# Designing a minibinder for L-methionine sulfoximine/L-methionine sulfone acetyltransferase

The target is L-methionine sulfoximine/L-methionine sulfone acetyltransferase.

Target sequence: MTYRIRDALHADLPAIRDIYNDAVLNTTAIWNEQPVDLGNRQAWFSARQAQGYPILVIINAEEQVLGYASFGDWRPFDGFRHTVEHSVYVRSDQRGNGLGPRLMAVLLERARGCGKHVMVAAIESGNSASVRLHERLGFISTGQMPQVGTKFGRWLDLTFMQLILNPGAQPPAPHKE

Starting binder sequence: MSKKEEIPDLIQELIDLMEKRGGVDETGIRIIRVVVEAGEESDDDDDDDTIQTLKELIEVEKARQQ

Modelled complex:
């Protein structure tokens, strides 16, 4: 079976919402407990588009959306404008087929093309597979915050990791770019 | 030509594009390695998916050259 990665279209948003809500209800990847409606995902899509930030989908030959990936601003102060945080989600019935690594690879190259300098990952600390994937991509663990979240009746630890996307690059000039 | 022969050619094309832009760095190499390793770790030998992802990375690099 051949998978293809492309930029998300408005028509993909119901599928993206369903993948997001599955993560909300059934995993520790998203520390919200309430599913969202289509309007929520439409607003999120519009915000990413307005910033020029890609949203990627991975699709099968039948054009079904099997996963998606995006990045957004890590923190709101202007000095953080070259640092982004990513999210990658794969349909629960499609996990273990290499879709996450493929989405990550393309997303990271897109972030490098946008001129971003740092990619941040925030990973629930028990997700050893995700931590190992990020290590293979060159992310370095930068800290752990024990018990900062909760879901499913238990405390959750958060591991931060980062990747310098363009090693050796200098900051863009503050008044021209 | 076999799928296994196509993968090295695609990797070389991607590397050549990255070199035109200013050089291949460690991040670029690790990205390529992860894509190849994802195909090799599958019991089904996912060469088709590896080829497709490499082609997608090539398109990203072409777009960066403007």

Every structure and every effect on binding described here is a computer prediction, not a laboratory measurement.

## Mutant 1: D25→L

Problem: What happens when D25→L replaces an acid with a hydrophobic side chain in the loop before the binder's second helix?

Solution: The change is expected to reduce affinity, so the starting design remains the baseline. Binder D25 forms a salt bridge with target R112, which leucine cannot do. The mutant cannot be placed reliably on the target, suggesting that this charge pair helps position the binder.

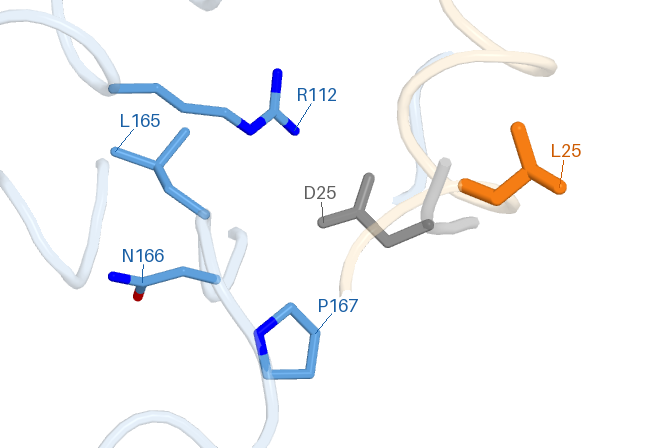
D25→L is shown with the old side chain in gray, the new one in orange, and target R112, L165, N166 and P167 in blue. In every panel, a dashed line is a polar contact in that particular model; the text counts only contacts that most of the models share.

## Mutant 2: A38→Q

Problem: How does A38→Q, a longer, polar side chain in the binder's second helix, compare with the baseline?

Solution: It ranks about the same and is not kept. Alanine only grazes target P101 and R102, whereas glutamine rests against G98 and P101. Elsewhere, binder T27 gains a hydrogen bond to the backbone of target I164, and binder R64 loses its salt bridge with target E109. The gains and losses may cancel.

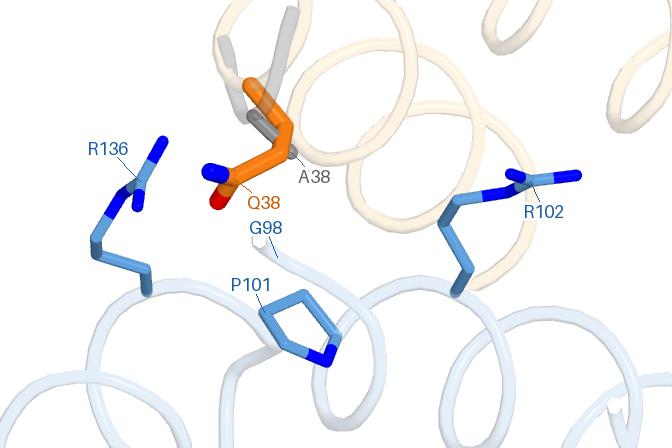
A38→Q is shown with target G98, P101, R102 and R136.

## Mutant 3: A38→L

Problem: What if the same binder position takes a nonpolar side chain, through A38→L?

Solution: The calculation favors this mutant, which becomes the baseline. Leucine settles against target P101, where alanine made only glancing contact. Binder D25 now meets target P167, and binder T27 reaches target L163 and hydrogen-bonds to the I164 backbone. Binder R64 again loses its bridge to target E109.

Glutamine also reached P101, so contact alone does not explain the gain. Leucine is plausibly a better match for proline's nonpolar ring.

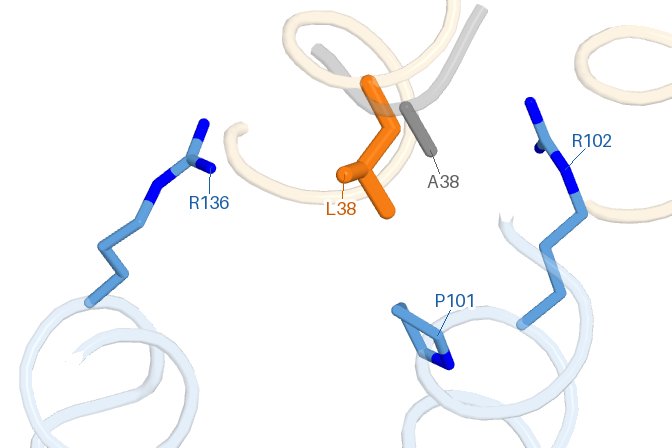
A38→L appears beside target P101, R102 and R136.

## Mutant 4: T27→Y

Problem: T27→Y puts an aromatic ring near the start of the binder's second helix. How does the design respond?

Solution: It ranks far lower. Threonine nestles among target R112, L163, L165 and P167 and hydrogen-bonds to the backbone of I164. With tyrosine, no dependable arrangement of the complex emerges. The ring is probably too large for this space.

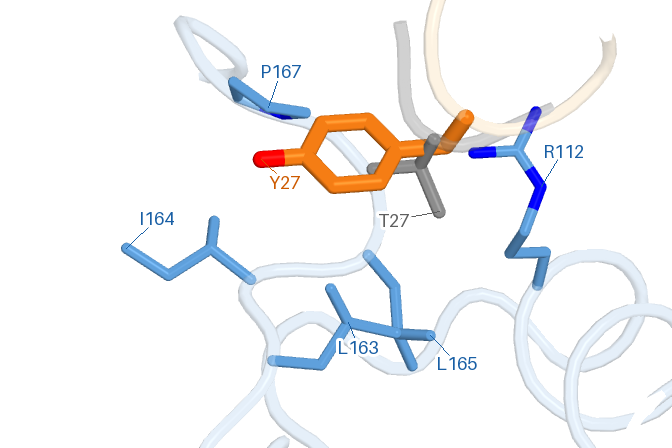
T27→Y is shown among target R112, L163, I164, L165 and P167.

## Mutant 5: D25→L

Problem: With L38 now in the binder, what does the loop change D25→L do?

Solution: The calculation strongly disfavors it. Aspartate pairs with target R112 and lies against P167, while leucine finds no lasting partner. Nearby, binder T27 trades its packing against target R112 and L163 for hydrogen bonds to R112 and the L165 backbone. Binder R21 also no longer sits near the like charge of target R112. Apparently none of this makes up for the missing aspartate.

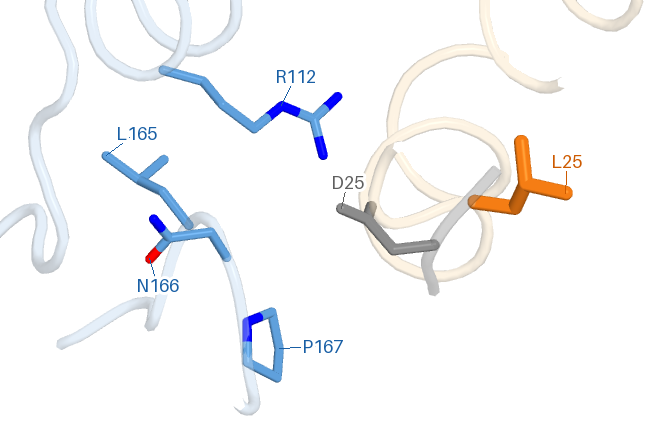
D25→L appears with target R112, L165, N166 and P167.

## Mutant 6: E37→Y

Problem: Where does E37→Y, an exchange of acid for aromatic in the binder's second helix, leave the design?

Solution: Affinity is expected to fall sharply. Glutamate forms a salt bridge with target R136, and the tyrosine mutant has no trustworthy binding geometry. An aromatic ring can stack against arginine, but here the negative charge seems to be the better partner.

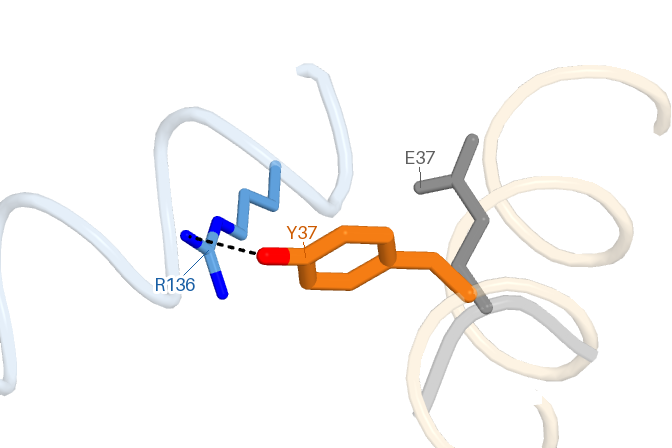
E37→Y is shown next to target R136.

## Mutant 7: R30→L

Problem: What follows from R30→L, which shortens a side chain in the binder's second helix and removes its charge?

Solution: The mutant ranks well below the baseline. Arginine stretches across target R136, L137 and G138, whereas leucine reaches only L137. Arginine's length offers packing surface, and that reach probably matters more here than being hydrophobic.

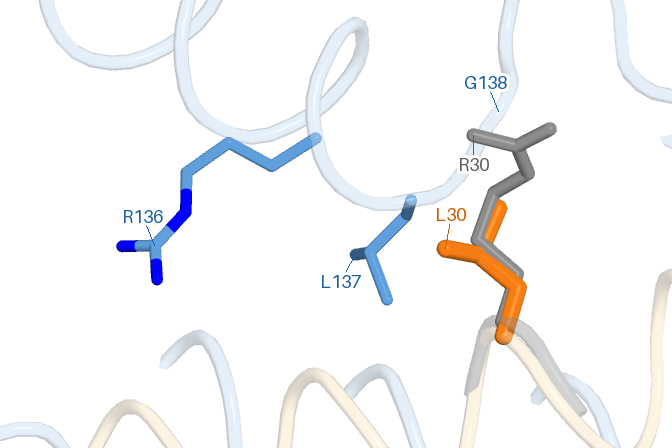
R30→L appears alongside target R136, L137 and G138.

## Mutant 8: R33→V

Problem: One turn farther along the binder's helix, how does R33→V fare?

Solution: It is heavily disfavored by the calculation. Neither side chain makes sustained contact with the target, so direct contacts do not explain the result. Elsewhere, binder T27 loses touch with target P167, and binder R64 loses a hydrogen bond to the backbone of target R112. Valine is a poorer helix former than arginine and may unsettle the helix.

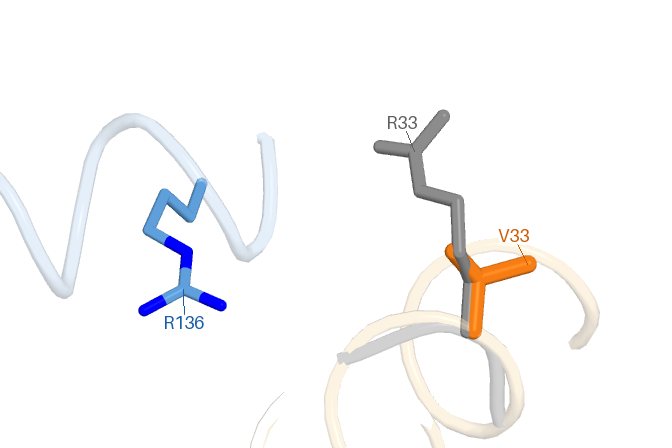
R33→V is shown with target R136.

## Mutant 9: D49→E

Problem: D49→E lengthens an acid in the binder's third helix by one carbon. What is the effect?

Solution: Predicted affinity is essentially unchanged, and the baseline stays. Aspartate lies against target Y3 and R102, with a hydrogen bond from its own backbone to R102. Glutamate keeps that packing, extends it to T2 and hydrogen-bonds to the backbone of target T2 and Y3. Binder Q52 also meets target T2. Extra contacts need not improve a design's standing.

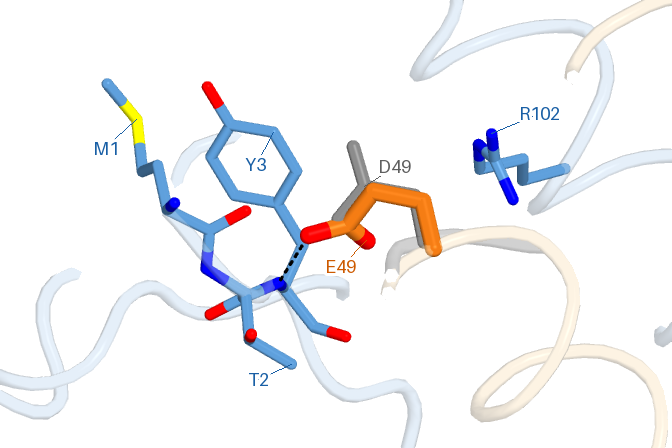
D49→E appears with target M1, T2, Y3 and R102.

## Mutant 10: G28→D

Problem: What comes of adding an acid early in the binder's second helix, with G28→D?

Solution: The ranking holds roughly level, and the change is not adopted. Glycine just brushes target E109 and R112. Aspartate forms a salt bridge with R112 but also sits near the negative E109, so attraction and repulsion may offset each other. Binder R64 regains its bridge to target E109, while binder D25 and T27 give up contacts with target P167, L163 and I164.

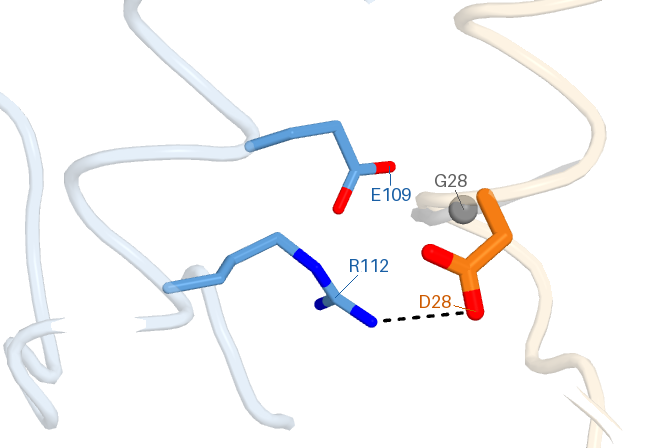
G28→D is shown near target E109 and R112.

## Mutant 11: T50→D

Problem: How does the calculation judge T50→D, a new acid in the binder's third helix?

Solution: It ranks the mutant much lower. Threonine's hydrogen bond to target R102 becomes a salt bridge, and binder R64 loses its hydrogen bond to the backbone of target R112. These contacts do not readily explain so large a drop. One possibility is that another negative charge, directly after the binder's run of aspartates, destabilizes the local structure.

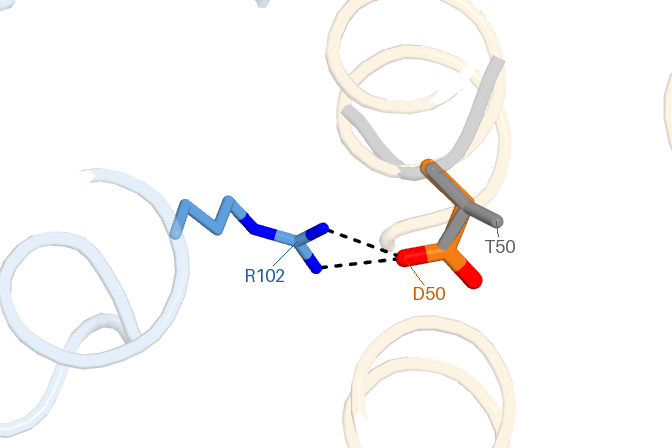
T50→D appears beside target R102.

## Mutant 12: G39→W

Problem: G39→W swaps the smallest residue for the largest in the binder's second helix. What is the outcome?

Solution: The change is expected to reduce affinity greatly. Glycine lies at the edge of contact with target R102, and tryptophan makes no consistent contact at all. Binder R30 slips off target R136, although binder R64 recovers its bridge to target E109. The bulky ring may disturb the way the binder's own helices fit together.

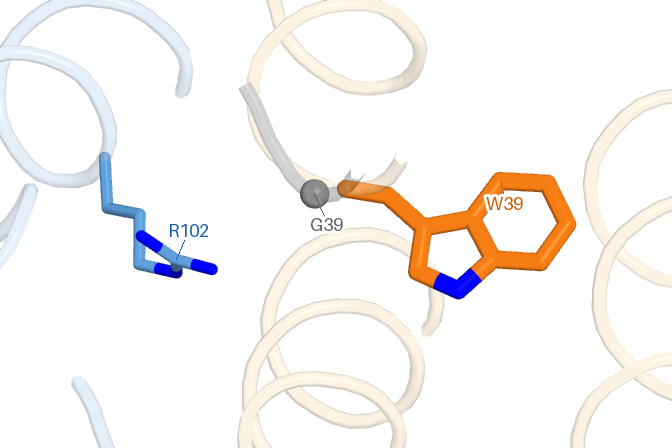
G39→W is shown with target R102.

## Mutant 13: D25→W

Problem: Back in the binder's loop, what does a broad aromatic surface do in D25→W?

Solution: This mutant falls far below the baseline. Aspartate bridges to target R112 and touches P167, but with tryptophan the binder's placement becomes uncertain. Both leucine and tryptophan rank lower here, which points to a need for aspartate's charge, its small size or both.

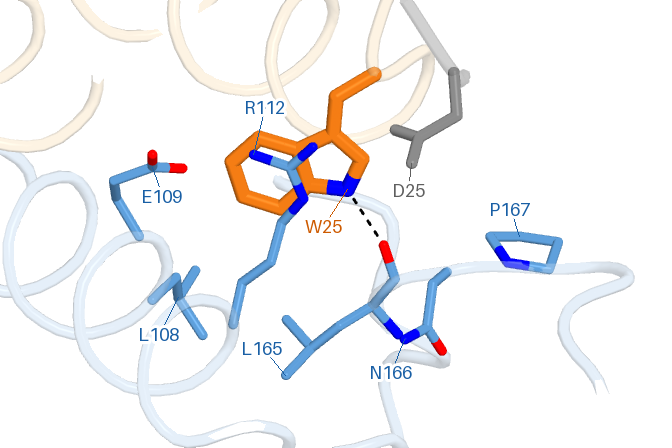
D25→W appears with target L108, E109, R112, L165, N166 and P167.

## Mutant 14: V60→I

Problem: V60→I adds one carbon to a branched side chain in the binder's third helix. How does it compare?

Solution: The calculation has no clear preference, so valine stays. Both residues rest against target E109 and R110. The extra carbon finds no new partner, suggesting that valine already covers the available surface.

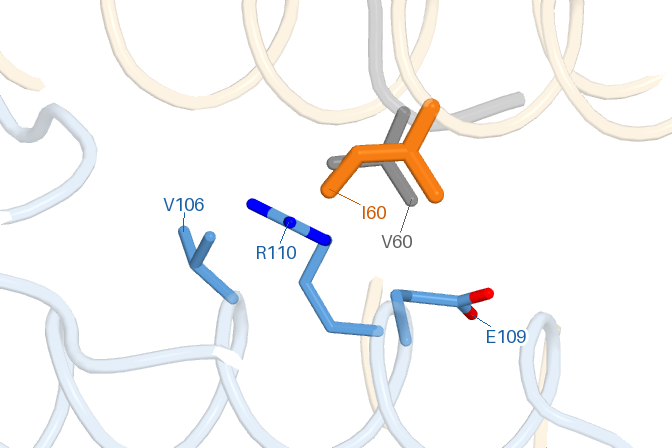
V60→I is shown with target V106, E109 and R110.

## Mutant 15: T27→V

Problem: What happens when T27→V replaces a hydroxyl with a methyl group in the binder's second helix?

Solution: The change is expected to enhance affinity and joins L38 in the baseline. Valine keeps threonine's packing against target R112 and P167 but gives up L163, L165 and the hydrogen bond to I164. Binder D49 gains a salt bridge with target R102, while binder D25 leaves target P167 and binder R30 leaves target R136.

The contacts alone do not account for the gain. Taken with the tyrosine result, it suggests that this site suits a compact, nonpolar side chain.

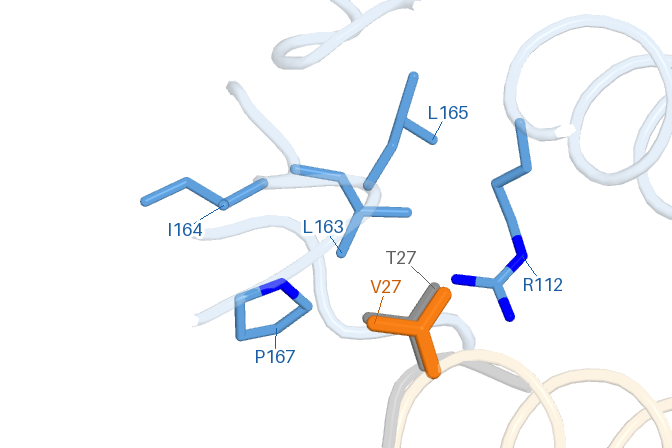
T27→V appears among target R112, L163, I164, L165 and P167.

## Mutant 16: E41→M

Problem: Near the end of the binder's second helix, how does E41→M, a flexible nonpolar residue in place of an acid, perform?

Solution: It ranks lower than the baseline. Glutamate forms a salt bridge with target R136, which methionine merely skims. Binder R30 and L38 gain packing against target R136 and R102, respectively, but binder D49 loses its bridge to R102. As at binder position 37, an acid seems to be the preferred partner for target R136.

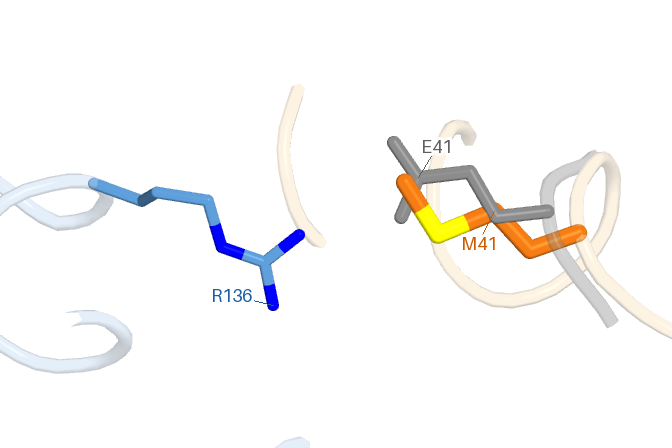
E41→M is shown beside target R136.

## Mutant 17: D46→P

Problem: D46→P places a rigid residue in the loop before the binder's third helix. What does that do?

Solution: Expected affinity stays about where it was, and the change is left out. Neither aspartate nor proline engages the target in a stable way. The loop appears to tolerate both the lost charge and the restricted backbone.

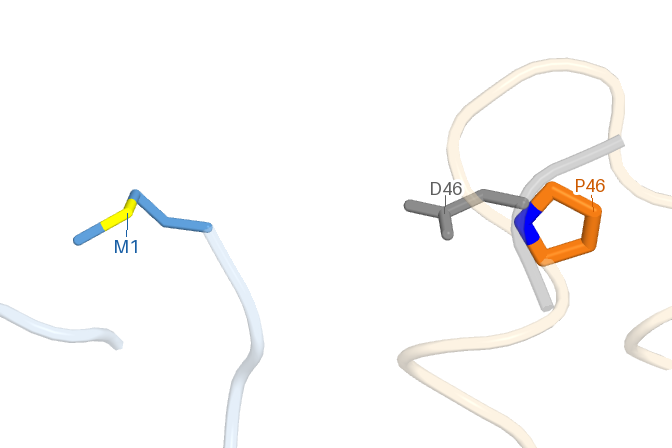
D46→P appears with target M1.

## Mutant 18: D49→N

Problem: What results from D49→N, which turns an acid in the binder's third helix into an amide of similar size?

Solution: The mutant ranks higher and becomes the baseline. Aspartate lies against target Y3 and R102 and forms a salt bridge with the latter. Asparagine keeps that packing, adds T2, and hydrogen-bonds to R102 and to the backbone of target M1 and Y3.

Glutamate also reached this stretch of backbone, without benefit. The difference may be that an amide both donates and accepts hydrogen bonds, and that it removes a charge from a very acidic part of the binder.

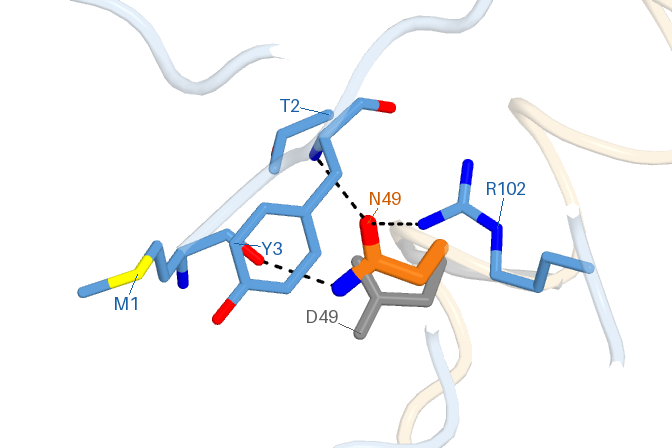
D49→N is shown with target M1, T2, Y3 and R102.

## The resulting design

The best design carries A38→L, T27→V and D49→N. It ranks far higher than the starting binder, and its interface is predicted with confidence.

Final binder sequence: MSKKEEIPDLIQELIDLMEKRGGVDEVGIRIIRVVVELGEESDDDDDDNTIQTLKELIEVEKARQQ

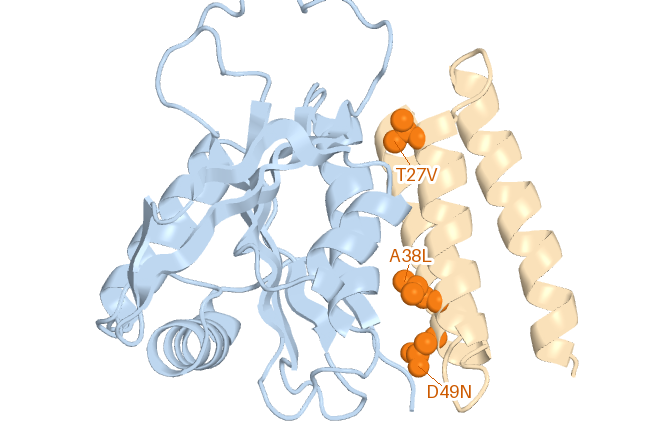
The whole final complex is shown with the target in pale blue, the binder in pale orange, and the side chains from A38→L, T27→V and D49→N as orange spheres.

## What this target wants from a binder

The predictions favor acids facing target R112 and R136: binder D25 for the first, and E37 and E41 for the second. Every replacement tried at these positions ranks lower. New salt bridges are no guarantee, however, since aspartate brings no benefit at binder position 28 and is strongly disfavored at 50.

Along the binder's second helix, the calculation prefers a compact valine at 27 against target R112 and P167, a leucine at 38 against target P101, and a long arginine at 30 across target R136 to G138. Binder I31 and V34 add nonpolar packing in the model, though neither is varied.

On the third helix, the favored residue at 49 is a neutral amide that can hydrogen-bond to the target's N-terminal backbone and to R102. Valine and isoleucine serve about equally at binder position 60, against target E109 and R110.

The predictions argue against the large aromatics tried at binder positions 25, 27, 37 and 39, and against trading paired acids for hydrophobic residues. They also favor keeping binder R33 and G39, which have little or no contact with the target but may support the shape that presents the interface.